The target was an NTF2 domain-containing protein from Amniota.

Target sequence: MAESPMWEQVGASFVHLYYRHFDADRVQLSALYNLPFQKIQHSITSQDHQPAPDNCILSMVVGQLKVDEEPVMGFHQLFILKNMNDKWICTNDIFRLALYNFA

Starting nanobody (VHH), numbered sequentially along the chain: QVQLQESGGGLVQAGGSLRLSCAASGTILSENVVGWYRQAPGKERELVASIFVNGGTEYADSVKGRFTISRDNAKNTVYLQMNSLKPEDTAVYYCAVEKYTSRNRNTGTIYWGQGTQVTVSS

The predicted pose of the binder on its target:
Amino acid sequence: MAESPMWEQVGASFVHLYYRHFDADRVQLSALYNLPFQKIQHSITSQDHQPAPDNCILSMVVGQLKVDEEPVMGFHQLFILKNMNDKWICTNDIFRLALYNFA
Amino acid sequence: QVQLQESGGGLVQAGGSLRLSCAASGTILSENVVGWYRQAPGKERELVASIFVNGGTEYADSVKGRFTISRDNAKNTVYLQMNSLKPEDTAVYYCAVEKYTSRNRNTGTIYWGQGTQVTVSS
Repeated sequence: MAESPMWEQVGASFVHLYYRHFDADRVQLSALYNLPFQKIQHSITSQDHQPAPDNCILSMVVGQLKVDEEPVMGFHQLFILKNMNDKWICTNDIFRLALYNFA
Repeated sequence: QVQLQESGGGLVQAGGSLRLSCAASGTILSENVVGWYRQAPGKERELVASIFVNGGTEYADSVKGRFTISRDNAKNTVYLQMNSLKPEDTAVYYCAVEKYTSRNRNTGTIYWGQGTQVTVSS
């Protein structure tokens, strides 16, 4: 079977891990510090990955965000991943709620 | 095709150490989530340790502080260093690669090695 391009494999693995850890970590921190919310969940609707200069990967995520029992909100998130010492490190992170993104 | 070959298992006395190796062909381990799982007789297979594309690691509570997962990208190999072994660590240990695609939301595919036996005697 042919494998996906490297930037798709790395990007997909990274974004899956990122949200899984983000959501798990926020629930744990919320419980420990009695924060105003208890639960956050990111769901990926689509993702796009490209190679970029200087051994980087550009990863874009479109998804849905749910905080506690509030209505689901759309979001966009962009990551730059750089290979540093044989590790793919996120060097840039842009997050935006997807409100009024369509003309 | 993805092939994973574990090695380094065997019989060891409690308190001893072993290092397991997982060599891969048909996939690049540093581009994927790689984990070690174990299955004791009569029990479900459980995740023991994971290493991620950013170099981060996670461990099951039962092995934290005793086991270390690492990766050698030049050899396309992942290791599990097991220290302070206990009889409860006796199991078949499996290397696994979890592959995710950009085409599916959260669908991953797991590719398994054949396993290596670790037996810890008291």

All structures, contacts and effects on binding described here were predicted by computation, and none was measured.

## Candidate 1: position 103

The predicted effect of changing R to S at position 103, in CDR3, was neutral. Neither side chain kept a stable contact with the target, which suggested that the long, positively charged arginine contributed little to the interface. The starting design remained the baseline.

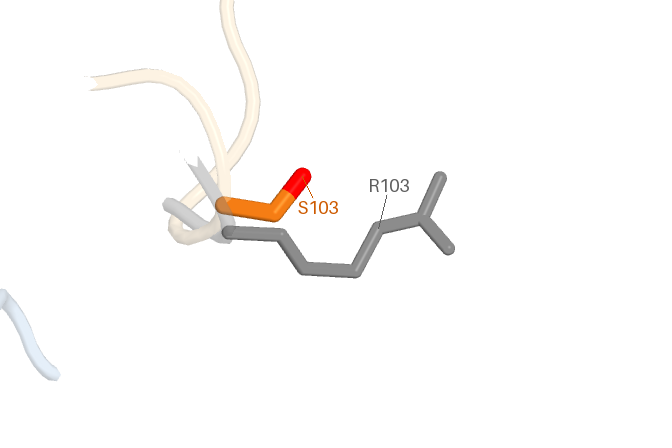
The change from R to S at position 103, with no target residue near enough to draw; close-ups show the old side chain in gray, the new one in orange and target residues in blue. Here and below, any dashes link polar atoms that lie close in one sampled model; the text counts only contacts that most of the models share.

## Candidate 2: position 52

In the variant with F to Y at position 52, in CDR2, the modelled interaction with the target was preserved. Both rings lay against the target's helical residues L17 and H21, and the added hydroxyl found no hydrogen-bond partner. Elsewhere, binder S102 lost its hydrogen bond to target E8 without evident cost. The change was not retained.

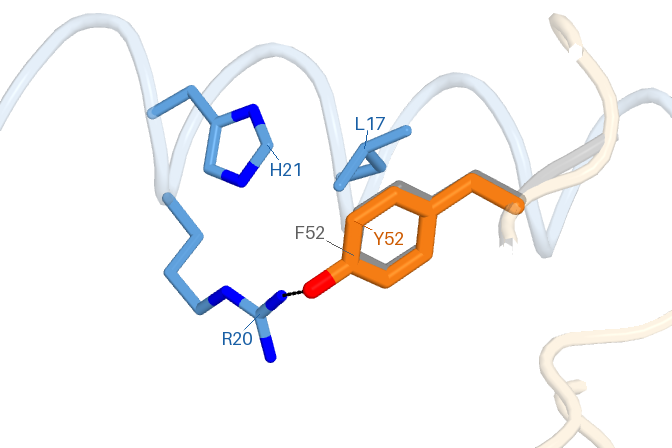
F to Y at position 52, beside target L17, R20 and H21.

## Candidate 3: positions 32, 54 and 58

The variant combining N to K at position 32, N to S at position 54 and E to K at position 58 was predicted to be a much weaker binder than the baseline. It could not be placed reliably on the target. In the baseline, N32 in CDR1 hydrogen-bonded to target Q9, while in CDR2, N54 only grazed the surface and E58 both contacted and hydrogen-bonded to target H21. Lysines may have disrupted these polar pairings, particularly with a positive charge introduced near target R20. The individual effects could not be separated, and the changes were discarded.

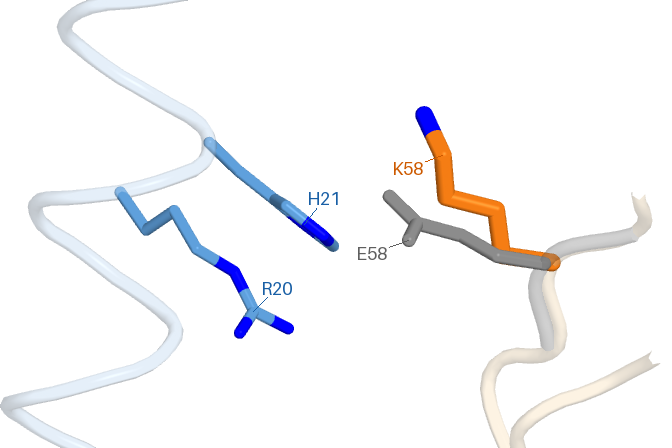
E to K at position 58, near target R20 and H21, with the variant overlaid on the earlier design's pose.

## Candidate 4: positions 31, 103 and 110

With E to F at position 31, R to S at position 103 and I to T at position 110, the binder was predicted to grip the target better. In CDR1, E31 had rested against target M6 and V10; F31 kept those contacts and extended to Q9. An aromatic ring plausibly suited this largely nonpolar helical patch better than a carboxylate did. The two CDR3 positions had no persistent contacts before or after, although neighboring N104 gained a backbone hydrogen bond to target Q47.

F31 was the likeliest contributor, given that S103 alone had been neutral, but it was never tested separately. All three changes entered the baseline.

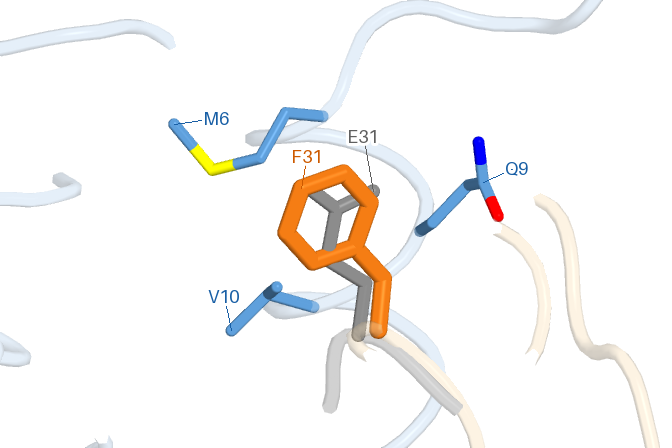
E to F at position 31, beside target M6, Q9 and V10.

## Candidate 5: positions 33, 55 and 100

Relative to the baseline, V to D at position 33, G to R at position 55 and Y to I at position 100 together greatly weakened the predicted association. No dependable binding arrangement emerged. V33 in CDR1 and G55 in CDR2 had only brushed target S13 and K87, respectively, whereas Y100 in CDR3 had lain across helical A12, S13 and H16. The shorter, branched isoleucine may have covered that surface poorly, but either new charge could also have contributed. The baseline was kept.

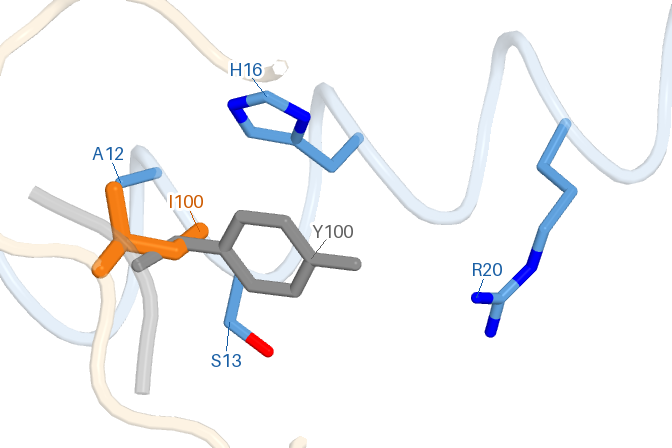
Y to I at position 100, near target A12, S13, H16 and R20, with the variant superimposed on the earlier design's pose.

## Candidate 6: position 105

Changing R to S at position 105, in CDR3, had a neutral effect on computed binding. R105 had made only glancing contact with target H16 and I44. S105 formed a backbone hydrogen bond to H16, while binder Y100 lost its packing against target S13. These small shifts may have offset each other, and R105 stayed in the baseline.

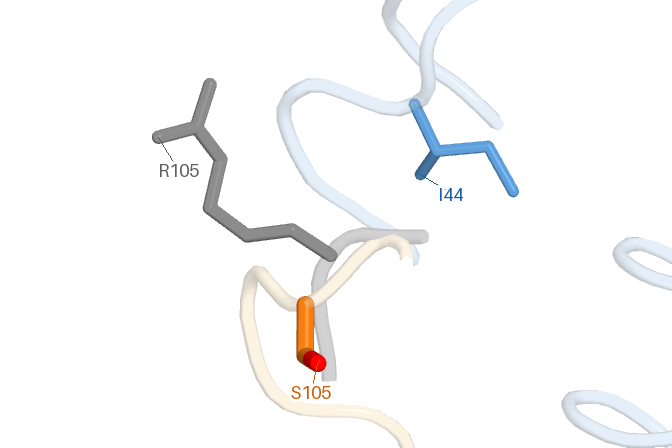
R to S at position 105, beside target I44.

## Candidate 7: position 53

In the variant with V to F at position 53, in CDR2, the predicted interaction was severely weakened. V53 had nestled against target F14 and W88, between a helix and a strand, with its backbone hydrogen-bonded to that of W88. With F53, the complex had no convincing pose. Since both residues are hydrophobic, size was the probable cause: the ring may have crowded the site and pushed the paired backbones apart. V53 was retained.

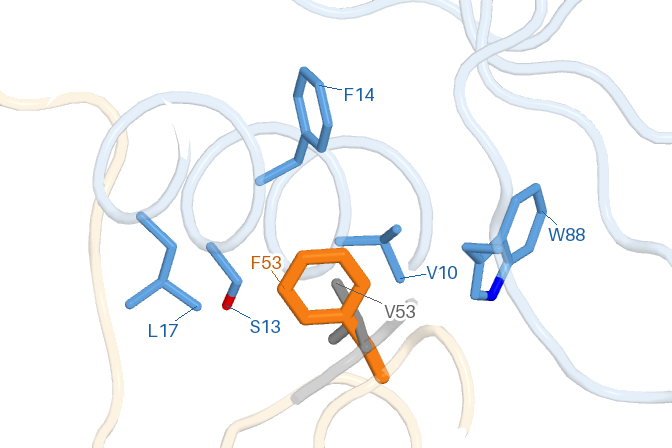
V to F at position 53, among target V10, S13, F14, L17 and W88.

## Candidate 8: positions 31, 33 and 100

The variant carrying F to W at position 31, V to L at position 33 and Y to D at position 100 was expected to bind far more weakly than the baseline. Its placement on the target was uncertain. The changes enlarged the side chains facing target M6, Q9, V10 and S13, and replaced the ring covering A12, S13 and H16 with a short acid. Crowding in CDR1 or lost packing in CDR3 could each have accounted for the result. None was carried forward.

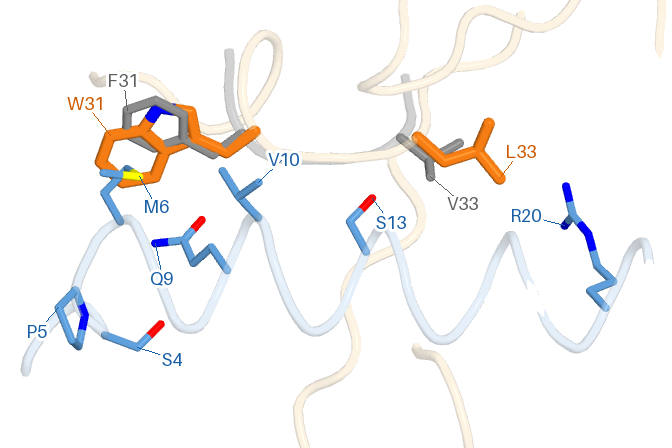
F to W at position 31 and V to L at position 33, with target S4, P5, M6, Q9, V10, S13 and R20.

## Candidate 9: position 55

With G to R at position 55 alone, the binder was modelled as gripping the target worse. Where glycine had scarcely reached target K87, R55 packed against it and hydrogen-bonded to the backbone of D86. However, binder N73 lost its packing on D86, and N104 lost its backbone hydrogen bond to target Q47. The arginine may have shifted the binder or constrained a turn suited to glycine, so added local contacts did not mean a better interface. G55 was kept.

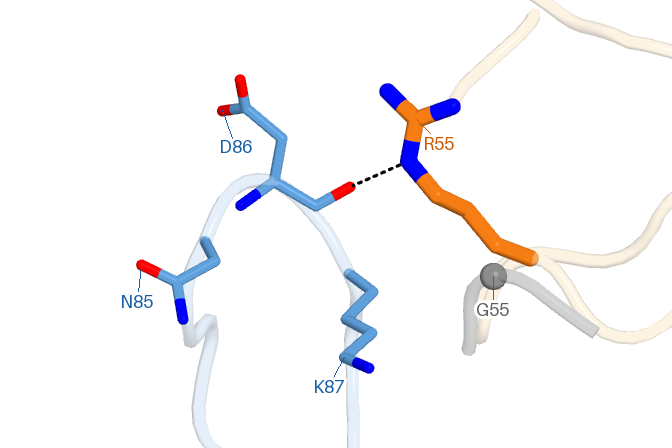
G to R at position 55, beside target N85, D86 and K87.

## Candidate 10: position 100

Relative to the baseline, Y to N at position 100 sharply weakened the computed association. No reliable pose remained to replace the one in which tyrosine covered target A12, S13 and H16. Asparagine can form hydrogen bonds, but was probably too short to span this stretch of helix. This single change established the sensitivity of position 100, and it was not adopted.

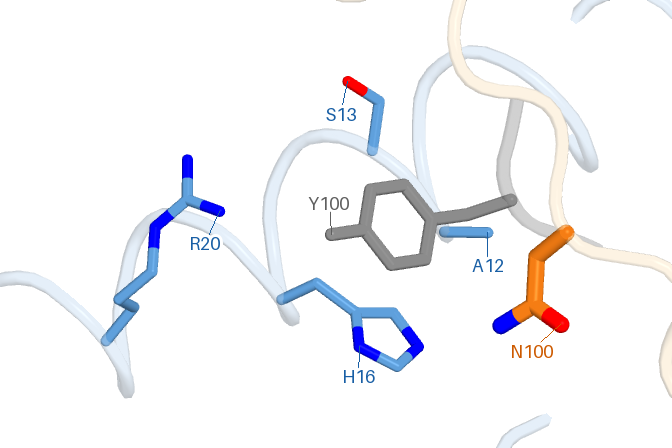
Y to N at position 100, near target A12, S13, H16 and R20, with the variant overlaid on the earlier design's pose.

## Candidate 11: positions 26 and 28

The predicted effect of G to D at position 26 together with I to T at position 28, both in CDR1, was favorable. G26 had lacked a stable contact and I28 had grazed target Q9; both new residues lay in marginal contact with target E3. Farther away, binder E58 gained a salt bridge with target R20 and Y100 a hydrogen bond to H16, while F52 lost contact with H21. The local contacts did not explain the gain, which may have reflected a subtle repositioning of the binder. Both changes joined the baseline.

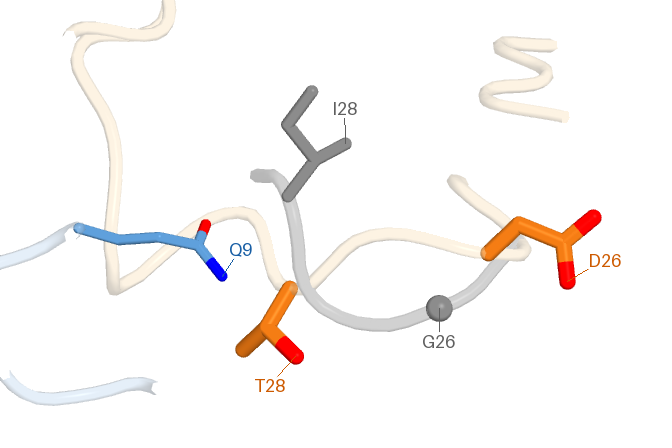
I to T at position 28 and G to D at position 26, with target Q9.

## Candidate 12: positions 28 and 99

In the variant with T to K at position 28 and K to L at position 99, the modelled interaction was greatly weakened. K99 in CDR3 had formed a salt bridge with target E3 and a hydrogen bond to Q9, neither of which a leucine side chain can supply. Neither L99 nor K28 held a contact, and binder T27 also lost its hydrogen bond to E3. Removal of K99 was the more plausible cause, although it was not isolated, and a lysine in CDR1 did not compensate. The baseline was unchanged.

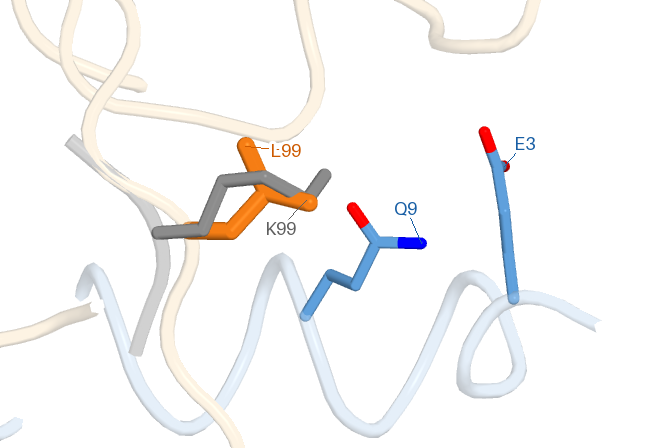
K to L at position 99, beside target E3 and Q9.

## Candidate 13: position 100

The variant with Y to R at position 100 was predicted to bind about as well as the baseline. Like tyrosine, arginine packed against target A12 and H16 and hydrogen-bonded to H16. An aromatic ring was thus dispensable; set beside the asparagine result, this suggested that the site needed a long side chain with a polar tip. Y100 was retained.

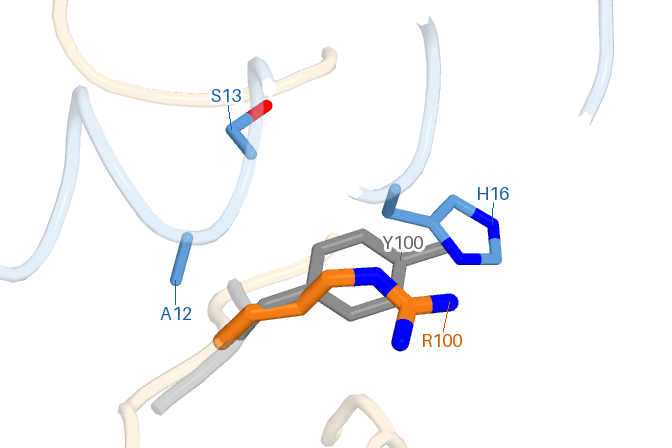
Y to R at position 100, beside target A12, S13 and H16.

## Candidate 14: positions 52 and 53

With F to Y at position 52 and V to I at position 53, the binder's predicted grip was worse. The ring at 52 stayed on target L17 but moved from R20 to H21. I53 preserved the contacts with F14 and W88, including the backbone hydrogen bond, but lost S13. Binder E98 and Y100 gained polar links to target R20, whereas E58 lost its links to R20 and H21, and N32 its hydrogen bond to Q9.

Because Y52 had been neutral on the starting design, the extra bulk of I53 was the likelier cause, though the baseline had since changed. Neither change was kept.

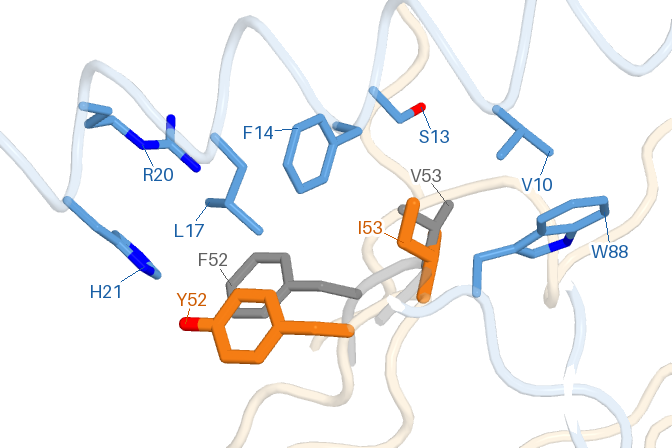
V to I at position 53 and F to Y at position 52, with target V10, S13, F14, L17, R20, H21 and W88.

## Candidate 15: position 33

Relative to the baseline, V to S at position 33 strengthened the predicted association. V33 had only skimmed target S13, whereas S33 hydrogen-bonded to it. A small hydroxyl-bearing residue apparently suited this polar spot on the helix better than a nonpolar one. Binder R105 also gained packing against target T45 and a hydrogen bond to its backbone. The change entered the baseline.

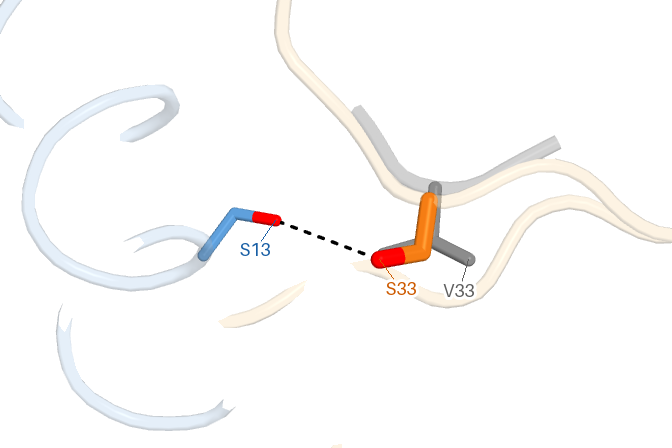
V to S at position 33, beside target S13.

## Candidate 16: positions 100 and 106

The effect of Y to M at position 100 with N to F at position 106, both in CDR3, was strongly detrimental to predicted binding. The variant had no well-defined pose. Y100 had covered target A12, S13 and H16 and hydrogen-bonded to H16, while N106 had hydrogen-bonded to the backbone of strand residue I44. Methionine offered length without a comparable polar tip, and phenylalanine lacked the asparagine amide. Either loss may have mattered, and both changes were discarded.

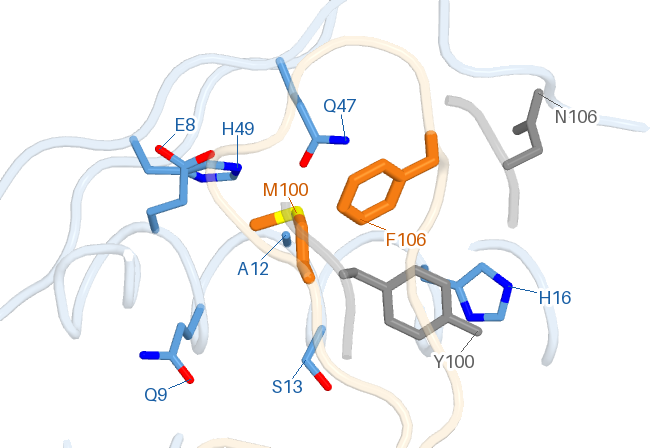
Y to M at position 100 and N to F at position 106, near target E8, Q9, A12, S13, H16, Q47 and H49, with the variant superimposed on the earlier design's pose.

## Final design and target preferences

Candidate 15 was the best design overall, differing from the start by D26, T28, F31, S33, S103 and T110. It was predicted to bind far better than the starting nanobody, with moderate confidence in the modelled interface.

Final sequence: QVQLQESGGGLVQAGGSLRLSCAASDTTLSFNSVGWYRQAPGKERELVASIFVNGGTEYADSVKGRFTISRDNAKNTVYLQMNSLKPEDTAVYYCAVEKYTSSNRNTGTTYWGQGTQVTVSS

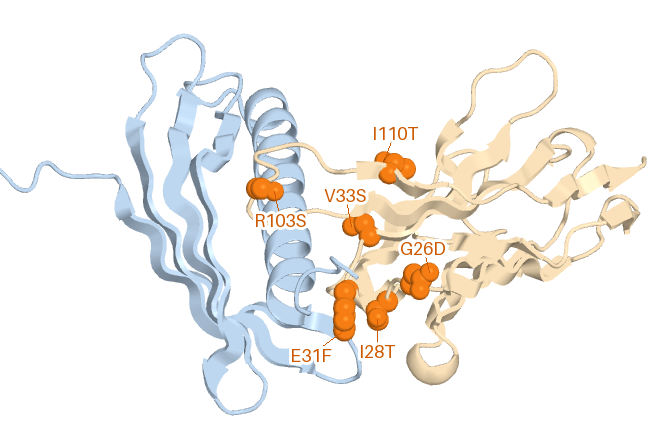
The final complex, with the target in pale blue, the binder in pale orange and side chains that differ from the start as orange spheres.

The predictions favored a binder that followed the target's helix from M6 to H21 with a mixture of packing and polar contacts. The clearest preferences, each supported by single changes, were a compact hydrophobic V53 against target F14 and W88, a small hydrogen-bonding S33 opposite S13, a long, polar-tipped Y or R at position 100 over A12 and H16, and G rather than R at position 55.

With less direct support, they favored an aromatic F31 on target M6 and V10, a positive K99 at E3 and Q9, an amide-bearing N32 at Q9, and a negative E58 at R20 and H21. Position 52 accepted F or Y against L17 when changed alone. The modelled interface was completed by binder T27 at target E3, framework R71 and N73 at D86, and CDR3 hydrogen bonds to I44, T45 and Q47.

The predictions argued against added bulk at position 53, arginine at 55 and a short side chain at 100. Combinations that removed the polar groups at 99 or 106, or reversed the charge at 58, were also disfavored.